The target was a GYD domain-containing protein from Nitrosopumilales.

Target sequence: MATYGVYGSHTTEACPLNHKENRMAVIESGPLFKQAAESAGVKVLAQYHSGLEHTFLWVLDAKDAQTIETLMIQTGVTKFNALRIVPVFTFEHVIEICKKMEEQS

Starting nanobody (VHH) sequence: EVQLVESGGGVVQPGGSLRLSCAASGFTISSYYMHWVRQAPGKGPEWVSSIFKQGDITLYADSVKGRFTISRDNSKNTLYLQMNSLRPEDTALYYCARTSGGFLIGGGPRNNYDYSSQGTLVTVSS

Modelled complex:
């Protein structure tokens, strides 16, 4: 299990705020994403969106990035969003790595 | 020809159980997202449950979660709904449906089915 930042974006025209079909999909299916993720062995840690930038950041725990990619395709998130899937760490972990590097130099 | 034929409906007392079946022909159910939908008298369709193409992701409406179980048997090309702890509010016409596209966006289980069966009536009454 590892933690990933999933960075998504969509066009102004496709935004659920401006596109009725996509808005209805969010209303009807959006609440079900967490259940779908859990069934796939993916834990949803956070989901945040920016309506002004037309972007989102989801923080997920999963076995690997391929599991996340498959889930996003199967759930249809990729129908109107472009995604980047990036391994991430806590800042505490970064501090630990930096300390270890100084011990070895 | 694509067909979906369901069976297993009937009258049952509150707290009882039923198992619905939906036999598919003209396509392979493991190539599609499969759904159960119900329509109570005088109401619009209500999505009940879905199973993804791979069969390992299942989803449930809050009103049935923990009581209903969706499953399928790929060798029989058949979809199932096991309904336990039935309540009077579960009374409805139940039908199965398929979709080819992604579940959550633009093709959700409630409003963009490729094909639907005719339905089987489930009545829960004392």
């Amino acid at each position: 299990m590892a933690t990933y930042g999933v960075y998504g974006s969509h066009t102004t025209e496709a935004c659920p705020l401006n596109h009725k079909e996509n808005r209805m999909a969010v209303i009807e299916s959006g609440p079900l994403f967490k259940q779908a993720a859990e069934s796939a062995g993916v834990k949803v840690l956070a989901q945040y969106h920016s309506g002004l930038e037309h972007t989102f950041l989801w923080v997920l725990d999963a076995k690997d990035a391929q599991t996340i990619e498959t889930l996003m395709i199967q759930t249809g998130v990729t129908k109107f969003n472009a995604l980047r899937i990036v391994p991430v760490f806590t800042f505490e972990h970064v501090i630990e790595i930096c300390k270890k590097m100084e011990e070895q130099s | 020809e694509v067909q979906l034929v369901e069976s297993g409906g009937g009258v049952v007392q509150p707290g009882g159980s039923l198992r619905l079946s939906c036999a598919a022909s003209g396509f392979t159910i493991s190539s599609y997202y499969m759904h159960w939908v119900r329509q109570a008298p005088g109401k619009g369709p209500e999505w009940v449950s879905s199973i993804f193409k791979q069969g390992d992701i299942t989803l449930y409406a809050d009103s049935v979660k923990g009581r209903f179980t969706i499953s399928r048997d790929n060798s029989k090309n058949t979809l199932y709904l096991q309904m336990n702890s039935l309540r009077p509010e579960d009374t409805a016409l139940y039908y199965c449906a398929r979709t080819s596209g992604g579940f959550l966006i633009g093709g959700g289980p409630r409003n963009n089915y490729d094909y639907s069966s005719q339905g089987t009536l489930v009545t829960v009454s004392s």

All structures and binding outcomes described here were computational predictions, and none was measured.

The first variant put tyrosine in place of the binder's Leu59 and arginine in place of Gly102 (numbered sequentially along the chain). Leu59 had rested against target Gln35 and Ala36, while Gly102 had only grazed target Gln74, Thr75 and Lys79. The pair was predicted to be strongly deleterious, and the starting design remained the current lead. No reliable binding arrangement emerged. Either larger side chain might have crowded the interface.

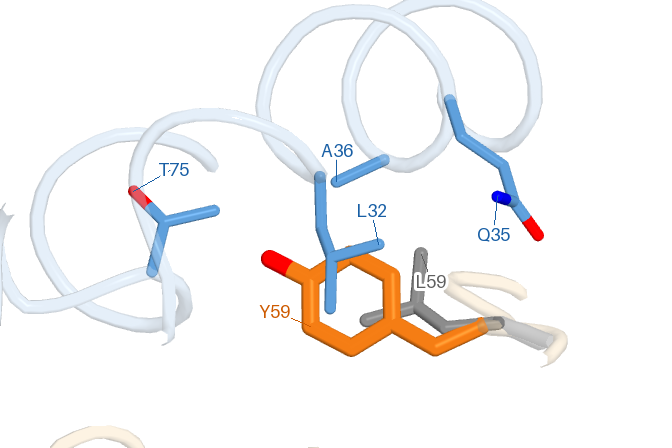
Tyrosine in place of Leu59 near target Gln35 and Ala36, with the old side chain gray, the new one orange and target residues blue. Dashes in these pictures mark polar contacts in a single prediction; the description keeps to bonds found in a majority of the models.

The next variant had histidine in place of Phe103, tyrosine in place of Leu104 and tryptophan in place of Ile105. Phe103 and Leu104 had made backbone hydrogen bonds to target Ser29, Leu104 had also touched target Leu32, and Ile105 had lacked a stable partner. Predicted to be beneficial, this combination became the current lead. His103 hydrogen-bonded to target Lys79, Tyr104 made no lasting contact, and Trp105 took over the Ser29 backbone bond while lying against target Ser29 and Thr75. The loop appeared to have settled around a new anchor, though no single replacement could be credited.

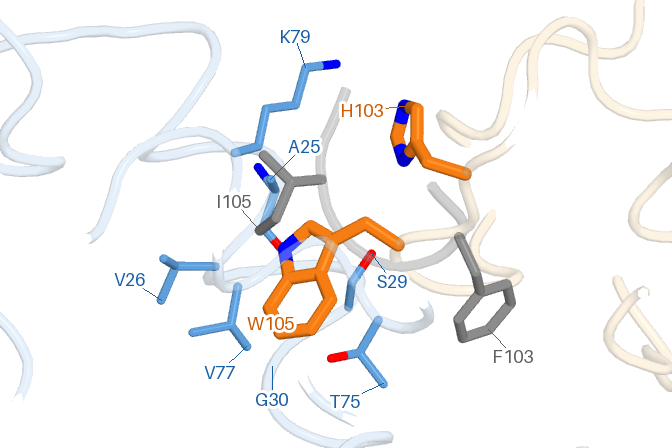
Tryptophan in place of Ile105 and histidine in place of Phe103 near target Ser29, Thr75 and Lys79, with the old binder overlaid on the new pose.

Asparagine in place of Thr58, whose backbone bonded to target Ser39, was then combined with isoleucine in place of Trp105, which lay against target Ser29 and Thr75. The result was predicted to be deleterious. Both backbone bonds survived, Ile105 also reached target Leu32 and Phe33, and binder Tyr104 met target Ala25, so the contacts did not explain the decline.

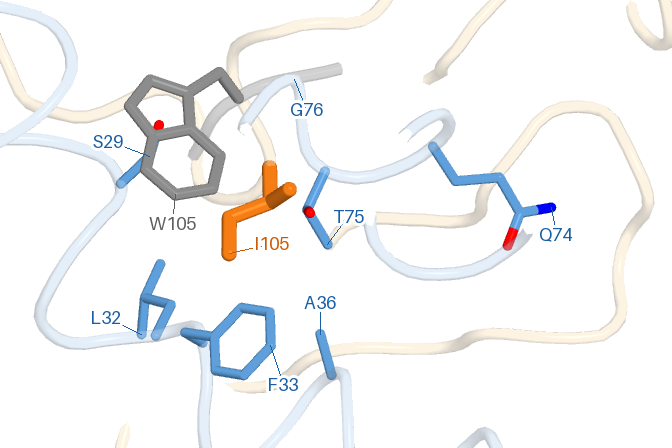
Isoleucine in place of Trp105 among target Ser29, Leu32, Phe33 and Thr75.

Another variant carried serine in place of Tyr33, which had hydrogen-bonded to the backbone of target Gln74, and methionine in place of Trp105, the partner of target Ser29 and Thr75. These replacements were predicted to be deleterious. Ser33 had no steady contact, and Met105 touched target Ser29, Leu32 and Thr75 without the backbone bond. Either missing hydrogen bond could have contributed.

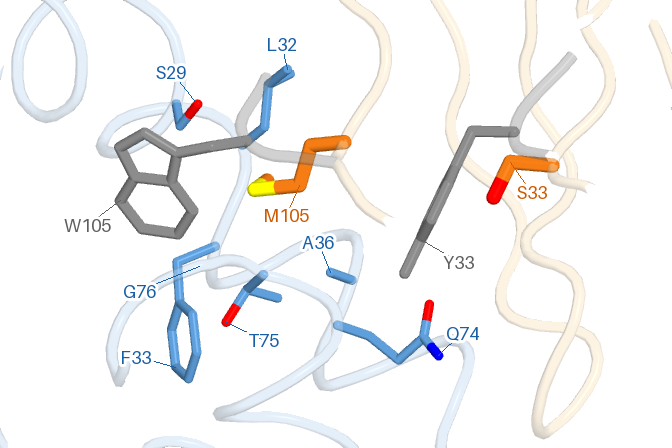
Methionine in place of Trp105 and serine in place of Tyr33, with target Ser29, Leu32, Gln74 and Thr75.

Leucine in place of Phe52 changed a residue that had leaned on target Gln74 and Thr75. This single replacement was predicted to be beneficial and was carried forward. Leu52 kept only the Gln74 contact, but binder Lys53 gained a backbone hydrogen bond to that residue, and binder Tyr104 reached target Met24 and Ala25. The smaller side chain probably let the neighboring loops sit more snugly.

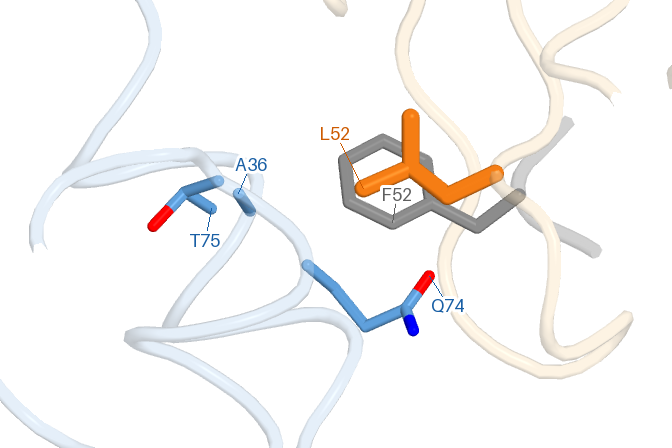
Leucine in place of Phe52 beside target Gln74 and Thr75.

Leucine in place of Tyr33, histidine in place of Tyr104 and leucine in place of Gly106 came together. On the target, Tyr33 had bonded to Gln74, Tyr104 had covered Met24, Ala25 and Glu28, and Gly106 had brushed Ser29 and Leu32. The variant was predicted to be strongly deleterious. Leu106 bonded through its backbone to target Ser29 and packed around it, but Leu33 disengaged, His104 only skimmed target Thr75 and Gly76, and binder Lys53 and His103 lost their backbone bonds. The new leucine contacts apparently could not offset this wider rearrangement.

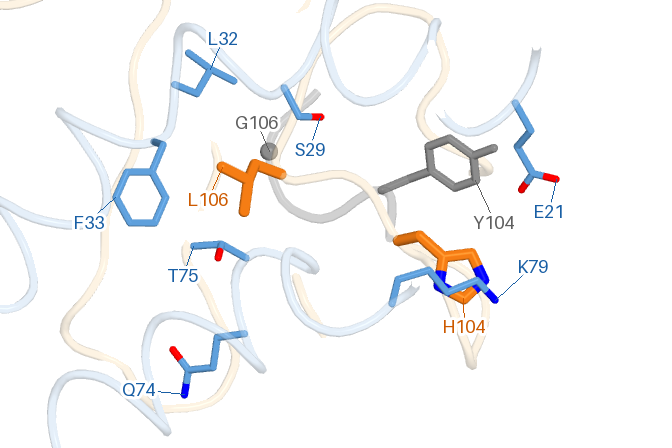
Histidine in place of Tyr104 and leucine in place of Gly106 near target Ser29, Leu32 and Thr75, with the old binder overlaid on the new pose.

Leucine was next placed at both Lys53 and Ile57. The lysine's backbone had bonded to target Gln74, and the isoleucine had nestled among target Ala36, Ala40, Leu71 and Gln74. The predicted effect was strongly deleterious, and the complex could not be modelled with confidence. Altered branching at position 57 or loss of the charge at 53 might have been responsible.

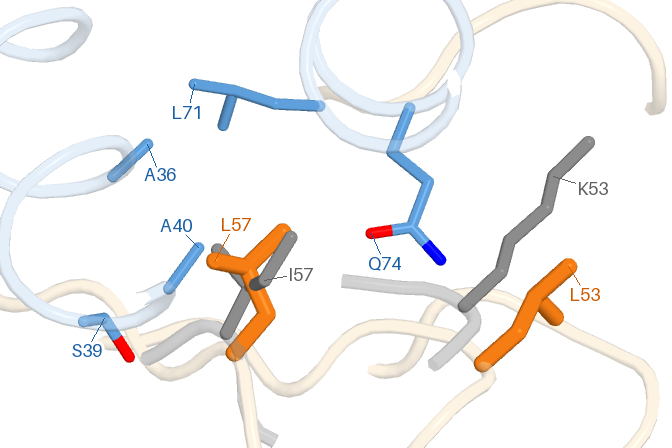
Leucine in place of both Ile57 and Lys53, with target Ala36, Ala40, Leu71 and Gln74.

Serine in place of Trp105 was tested alone. In the current lead, the tryptophan touched target Ser29, Leu32, Phe33, Ala36 and Thr75, with hydrogen bonds to Ser29 and the Thr75 backbone. Serine was predicted to be deleterious. It made only glancing contact, and binder His103 and Tyr104 also lost interactions. A small polar group presumably left this largely nonpolar patch unfilled.

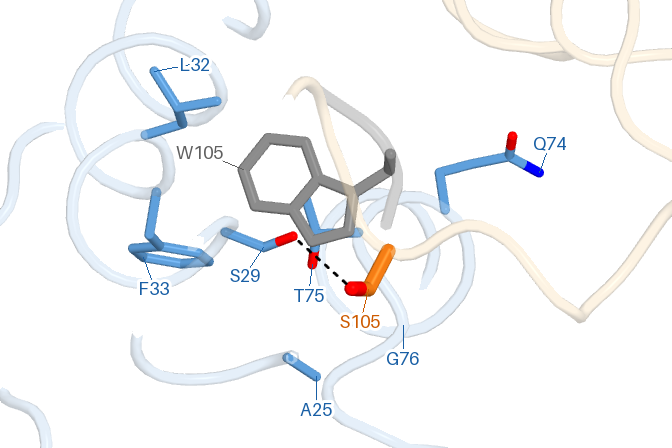
Serine in place of Trp105 near target Ser29, Leu32, Phe33 and Thr75.

The following variant had leucine in place of Thr58, histidine in place of Leu59 and lysine in place of Tyr104. Their target partners had been Ser39 for Thr58, Gln35 and Ala36 for Leu59, and Met24, Ala25 and Glu28 for Tyr104. Together they were predicted to be strongly deleterious. Without a trustworthy model of the complex the cause was unclear, although more polar groups at 59 and 104 may have disrupted nonpolar packing.

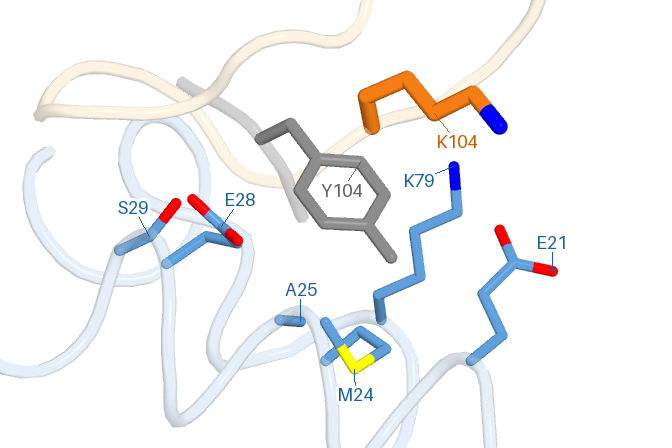
Lysine in place of Tyr104 near target Met24, Ala25 and Glu28, with the variant overlaid on the earlier design's pose.

Isoleucine in place of Leu52, a neighbor of target Gln74, was paired with tyrosine in place of Leu59, which met target Gln35 and Ala36. This variant was predicted to be strongly deleterious and had no dependable docking geometry. Tyr59 had now appeared in two such variants, suggesting that its ring fitted poorly against the helix, though it was never tested alone.

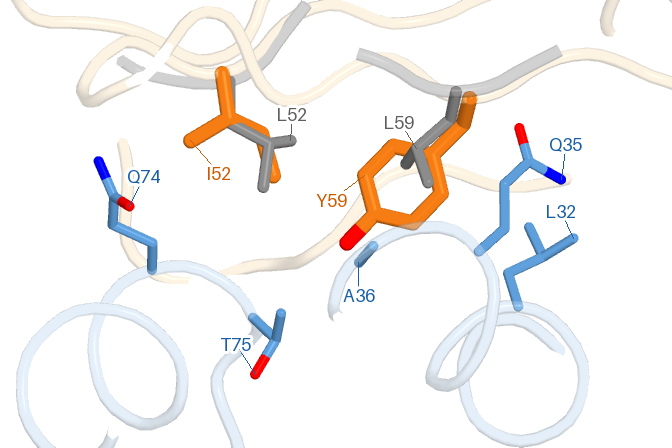
Tyrosine in place of Leu59 and isoleucine in place of Leu52, with target Gln35, Ala36 and Gln74.

Isoleucine in place of Trp105 returned, now with alanine in place of Pro109. The tryptophan had spanned the patch between target Ser29 and Thr75, and the proline had touched target Glu28. The pair was predicted to be neutral, leaving the current lead unchanged. Ile105 retained the Ser29 backbone bond and contact with target Leu32 and Thr75, while Ala109 made no steady contact. In this setting, a branched hydrophobic residue seemed able to do much of the tryptophan's work.

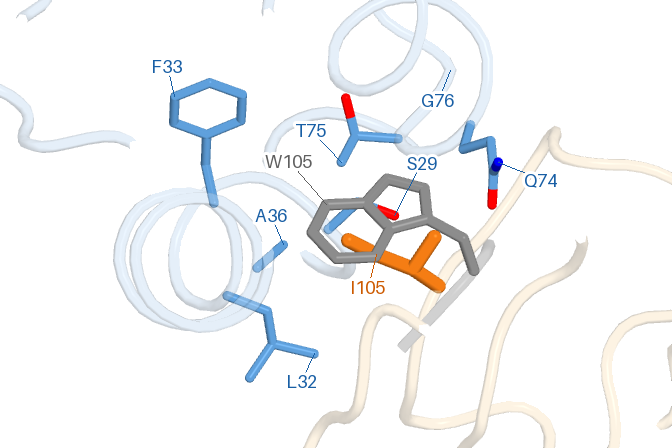
Isoleucine in place of Trp105 beside target Ser29, Leu32 and Thr75.

Tyrosine in place of Thr58 accompanied lysine in place of Gly108. Thr58 had supplied a backbone bond to target Ser39, and Gly108 had scarcely reached target Glu28. The combination was predicted to be deleterious. Both contacts persisted, with no salt bridge from the lysine, but binder His103 lost target Ala25 and Ser29, and binder Tyr104 lost target Met24. The cost seemed to arise indirectly, through a shift of that loop.

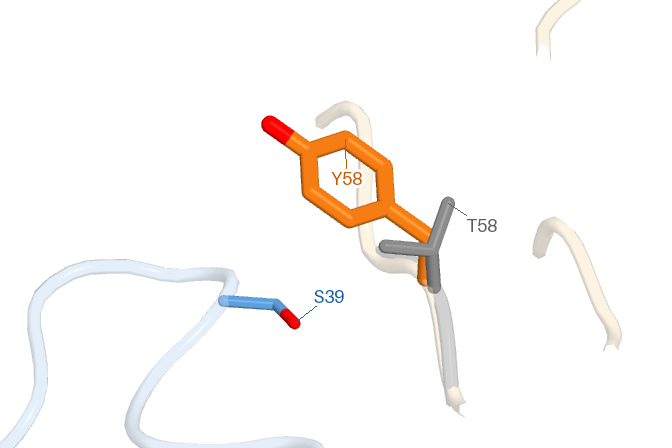
Tyrosine in place of Thr58 beside target Ser39.

Next came isoleucine in place of Leu59, which lay on target Gln35 and Ala36, and phenylalanine in place of Tyr104, which lay on target Met24, Ala25 and Glu28. The variant was predicted to be beneficial and became the current lead. Both positions kept their partners, Phe104 added target Glu21, and binder His103 gained target Asn22 while giving up its Ser29 bond. Removing the hydroxyl may have seated the ring better, although Ile59 could also have contributed.

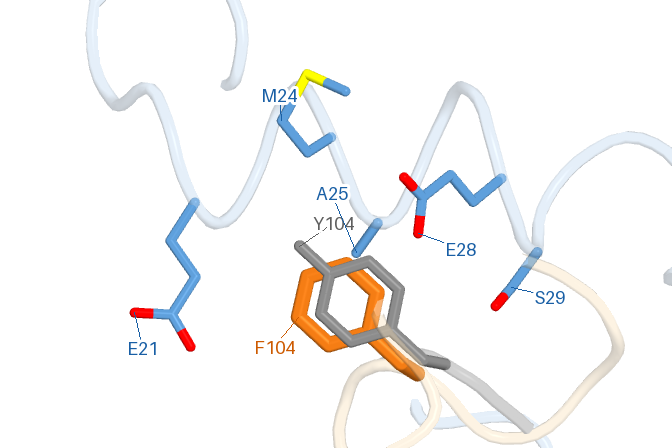
Phenylalanine in place of Tyr104 with target Glu21, Met24, Ala25 and Glu28.

Leucine in place of Gly107 altered a position in faint contact with target Glu28 and Leu32. It was predicted to be deleterious. The leucine itself found little to touch, while binder His103 lost its hold on target Glu21 and Asn22. Glycine probably permitted a loop shape that leucine disturbed.

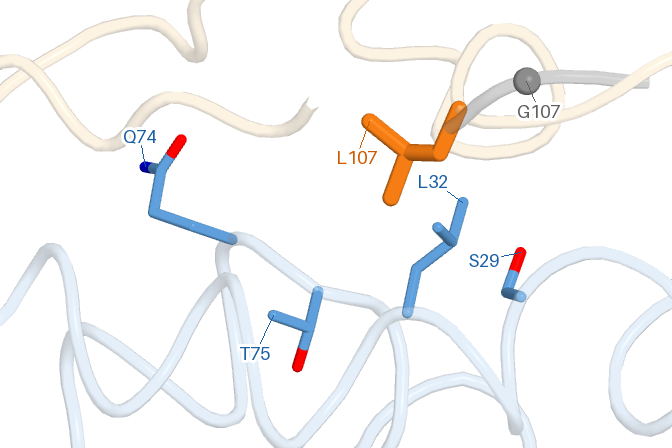
Leucine in place of Gly107 near target Ser29 and Leu32.

A further variant put leucine in place of both Phe104 and Pro109. The ring had covered target Glu21, Met24, Ala25 and Glu28, and the proline had shared Glu28. The replacements were predicted to be deleterious. Leu104 left that helix and merely brushed target Thr75 and Gly76, and Leu109 hardly met Glu28. Either the flat aromatic surface or the rigidity of proline may have been needed to position the loop.

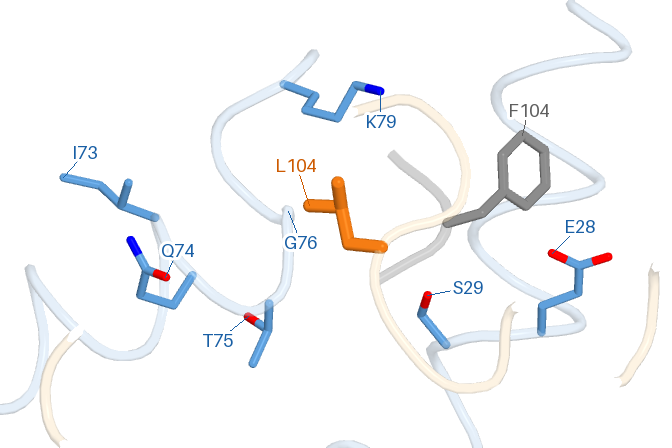
Leucine in place of Phe104, with target Glu28, Thr75 and Gly76.

Tryptophan in place of His103 was combined with isoleucine in place of Trp105. His103 had touched target Glu21 and Ala25 and bonded to Asn22, while Trp105 had bridged target Ser29 and Thr75. A deleterious effect was predicted. Trp103 touched only target Lys79 and Ile105 only target Leu32, and binder Phe104 and Arg110 also lost contacts. Because Ile105 had been tolerated once, the bulk at 103 was a plausible but unproven cause.

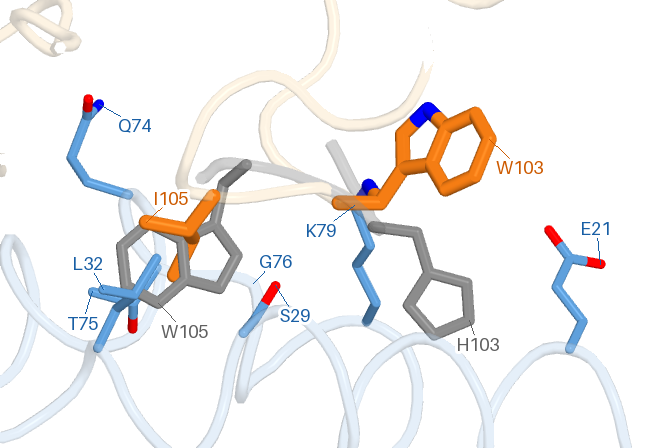
Tryptophan in place of His103 and isoleucine in place of Trp105, with target Glu21, Leu32 and Lys79.

Isoleucine in place of Tyr33 exchanged a side chain that both packed against target Gln74 and bonded to its backbone. On its own, this was predicted to be deleterious. Ile33 had no persistent partner, and binder His103 lost its packing against target Asn22. Like serine and leucine before it, isoleucine probably lacked the reach to engage Gln74.

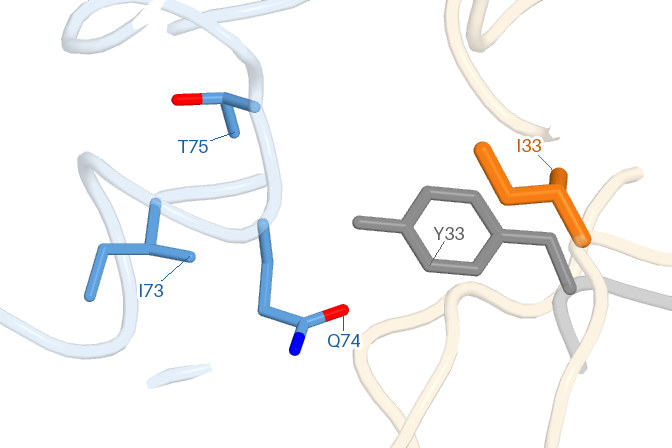
Isoleucine in place of Tyr33 near target Ile73, Gln74 and Thr75.

Leucine in place of Gly55, which had no stable target contact, came with glutamine in place of His103, the partner of target Glu21, Asn22 and Ala25. This pair was predicted to be beneficial and entered the current lead. Leu55 and its binder neighbor Gln54 both reached target Thr70. Gln103 kept the Asn22 hydrogen bond, touched target Ala25 and Lys79, and restored the backbone bond to target Ser29. The wider interface, the flexible polar side chain, or both could have explained the gain.

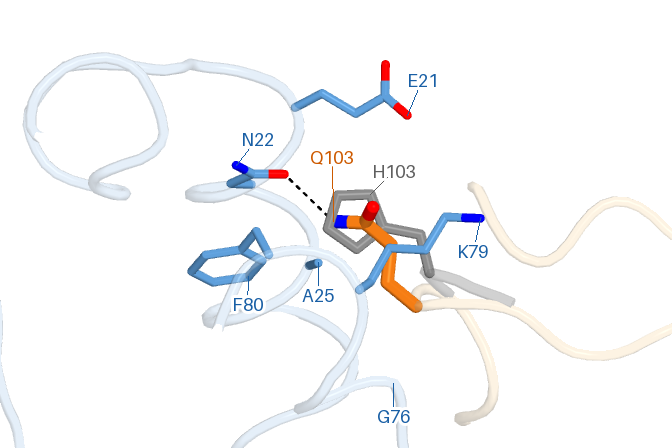
Glutamine in place of His103 among target Asn22, Ala25 and Lys79.

Phenylalanine was then put in place of both Tyr33 and Gln103, whose side chains had hydrogen-bonded to target Gln74 and Asn22, respectively. The variant was predicted to be deleterious. Phe33 still rested on Gln74, and Phe103 kept the Ser29 backbone bond while touching target Glu21, Ala25, Lys79 and Phe80. Neither ring could supply the former side-chain hydrogen bond, and the added packing apparently did not compensate.

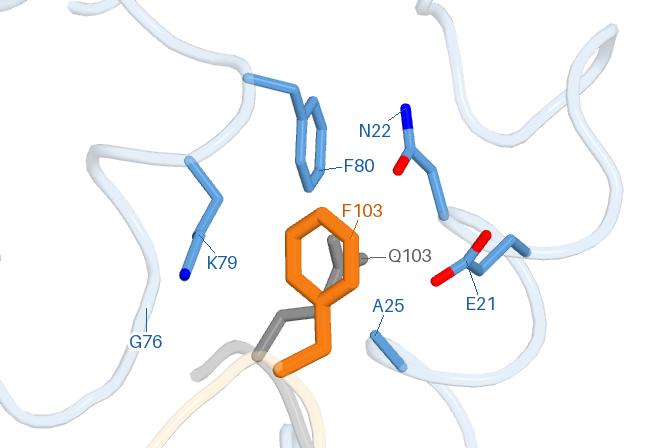
Phenylalanine in place of Gln103 among target Glu21, Asn22, Ala25, Lys79 and Phe80.

The best design overall carried Leu52, Leu55, Ile59, Gln103, Phe104 and Trp105. Together these replacements were predicted to be strongly beneficial relative to the start, and the interface was modelled with confidence.

Final sequence: EVQLVESGGGVVQPGGSLRLSCAASGFTISSYYMHWVRQAPGKGPEWVSSILKQLDITIYADSVKGRFTISRDNSKNTLYLQMNSLRPEDTALYYCARTSGGQFWGGGPRNNYDYSSQGTLVTVSS

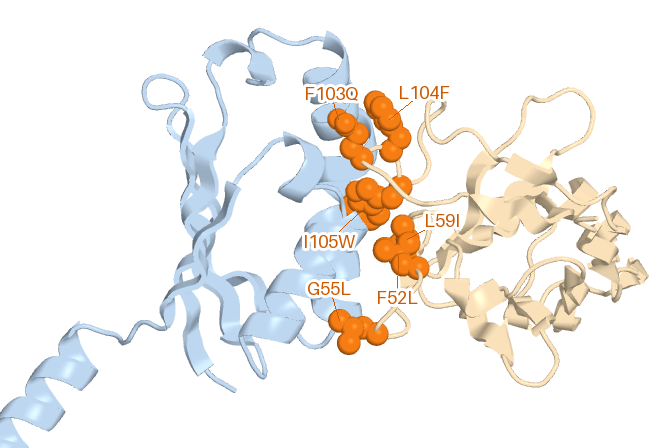
The whole final complex, with the target pale blue, the binder pale orange and the side chains that differ from the start as orange spheres.

Against this largely helical site, the predictions favored a long binder loop that combined polar and hydrophobic side chains. At binder position 103 they favored a hydrogen-bonding residue, such as glutamine, facing target Asn22. At 104 they favored an aromatic ring along target Glu21, Met24, Ala25 and Glu28. At 105 they favored a large hydrophobic group among target Leu32, Phe33 and Thr75, with a backbone bond to Ser29. Tryptophan filled that role, although one isoleucine variant did about as well. Binder Pro109 and Arg110 supported the loop at target Glu28, the arginine through a salt bridge.

Elsewhere on the binder, the predictions favored tyrosine at 33 and leucine at 52 against target Gln74, and branched aliphatic residues at 57 and 59 around target Ala36. Leucine at 55 extended the interface to target Thr70, and the backbones of binder Thr58 and Tyr60 bonded to target Ser39 and Gln35. Shorter side chains at 33, serine at 105 and leucine in place of Gly107 were disfavored. So, less certainly because they came with other replacements, were rings at 59, departures from threonine at 58, and trading the hydrogen bonds at 33 and 103 for nonpolar packing.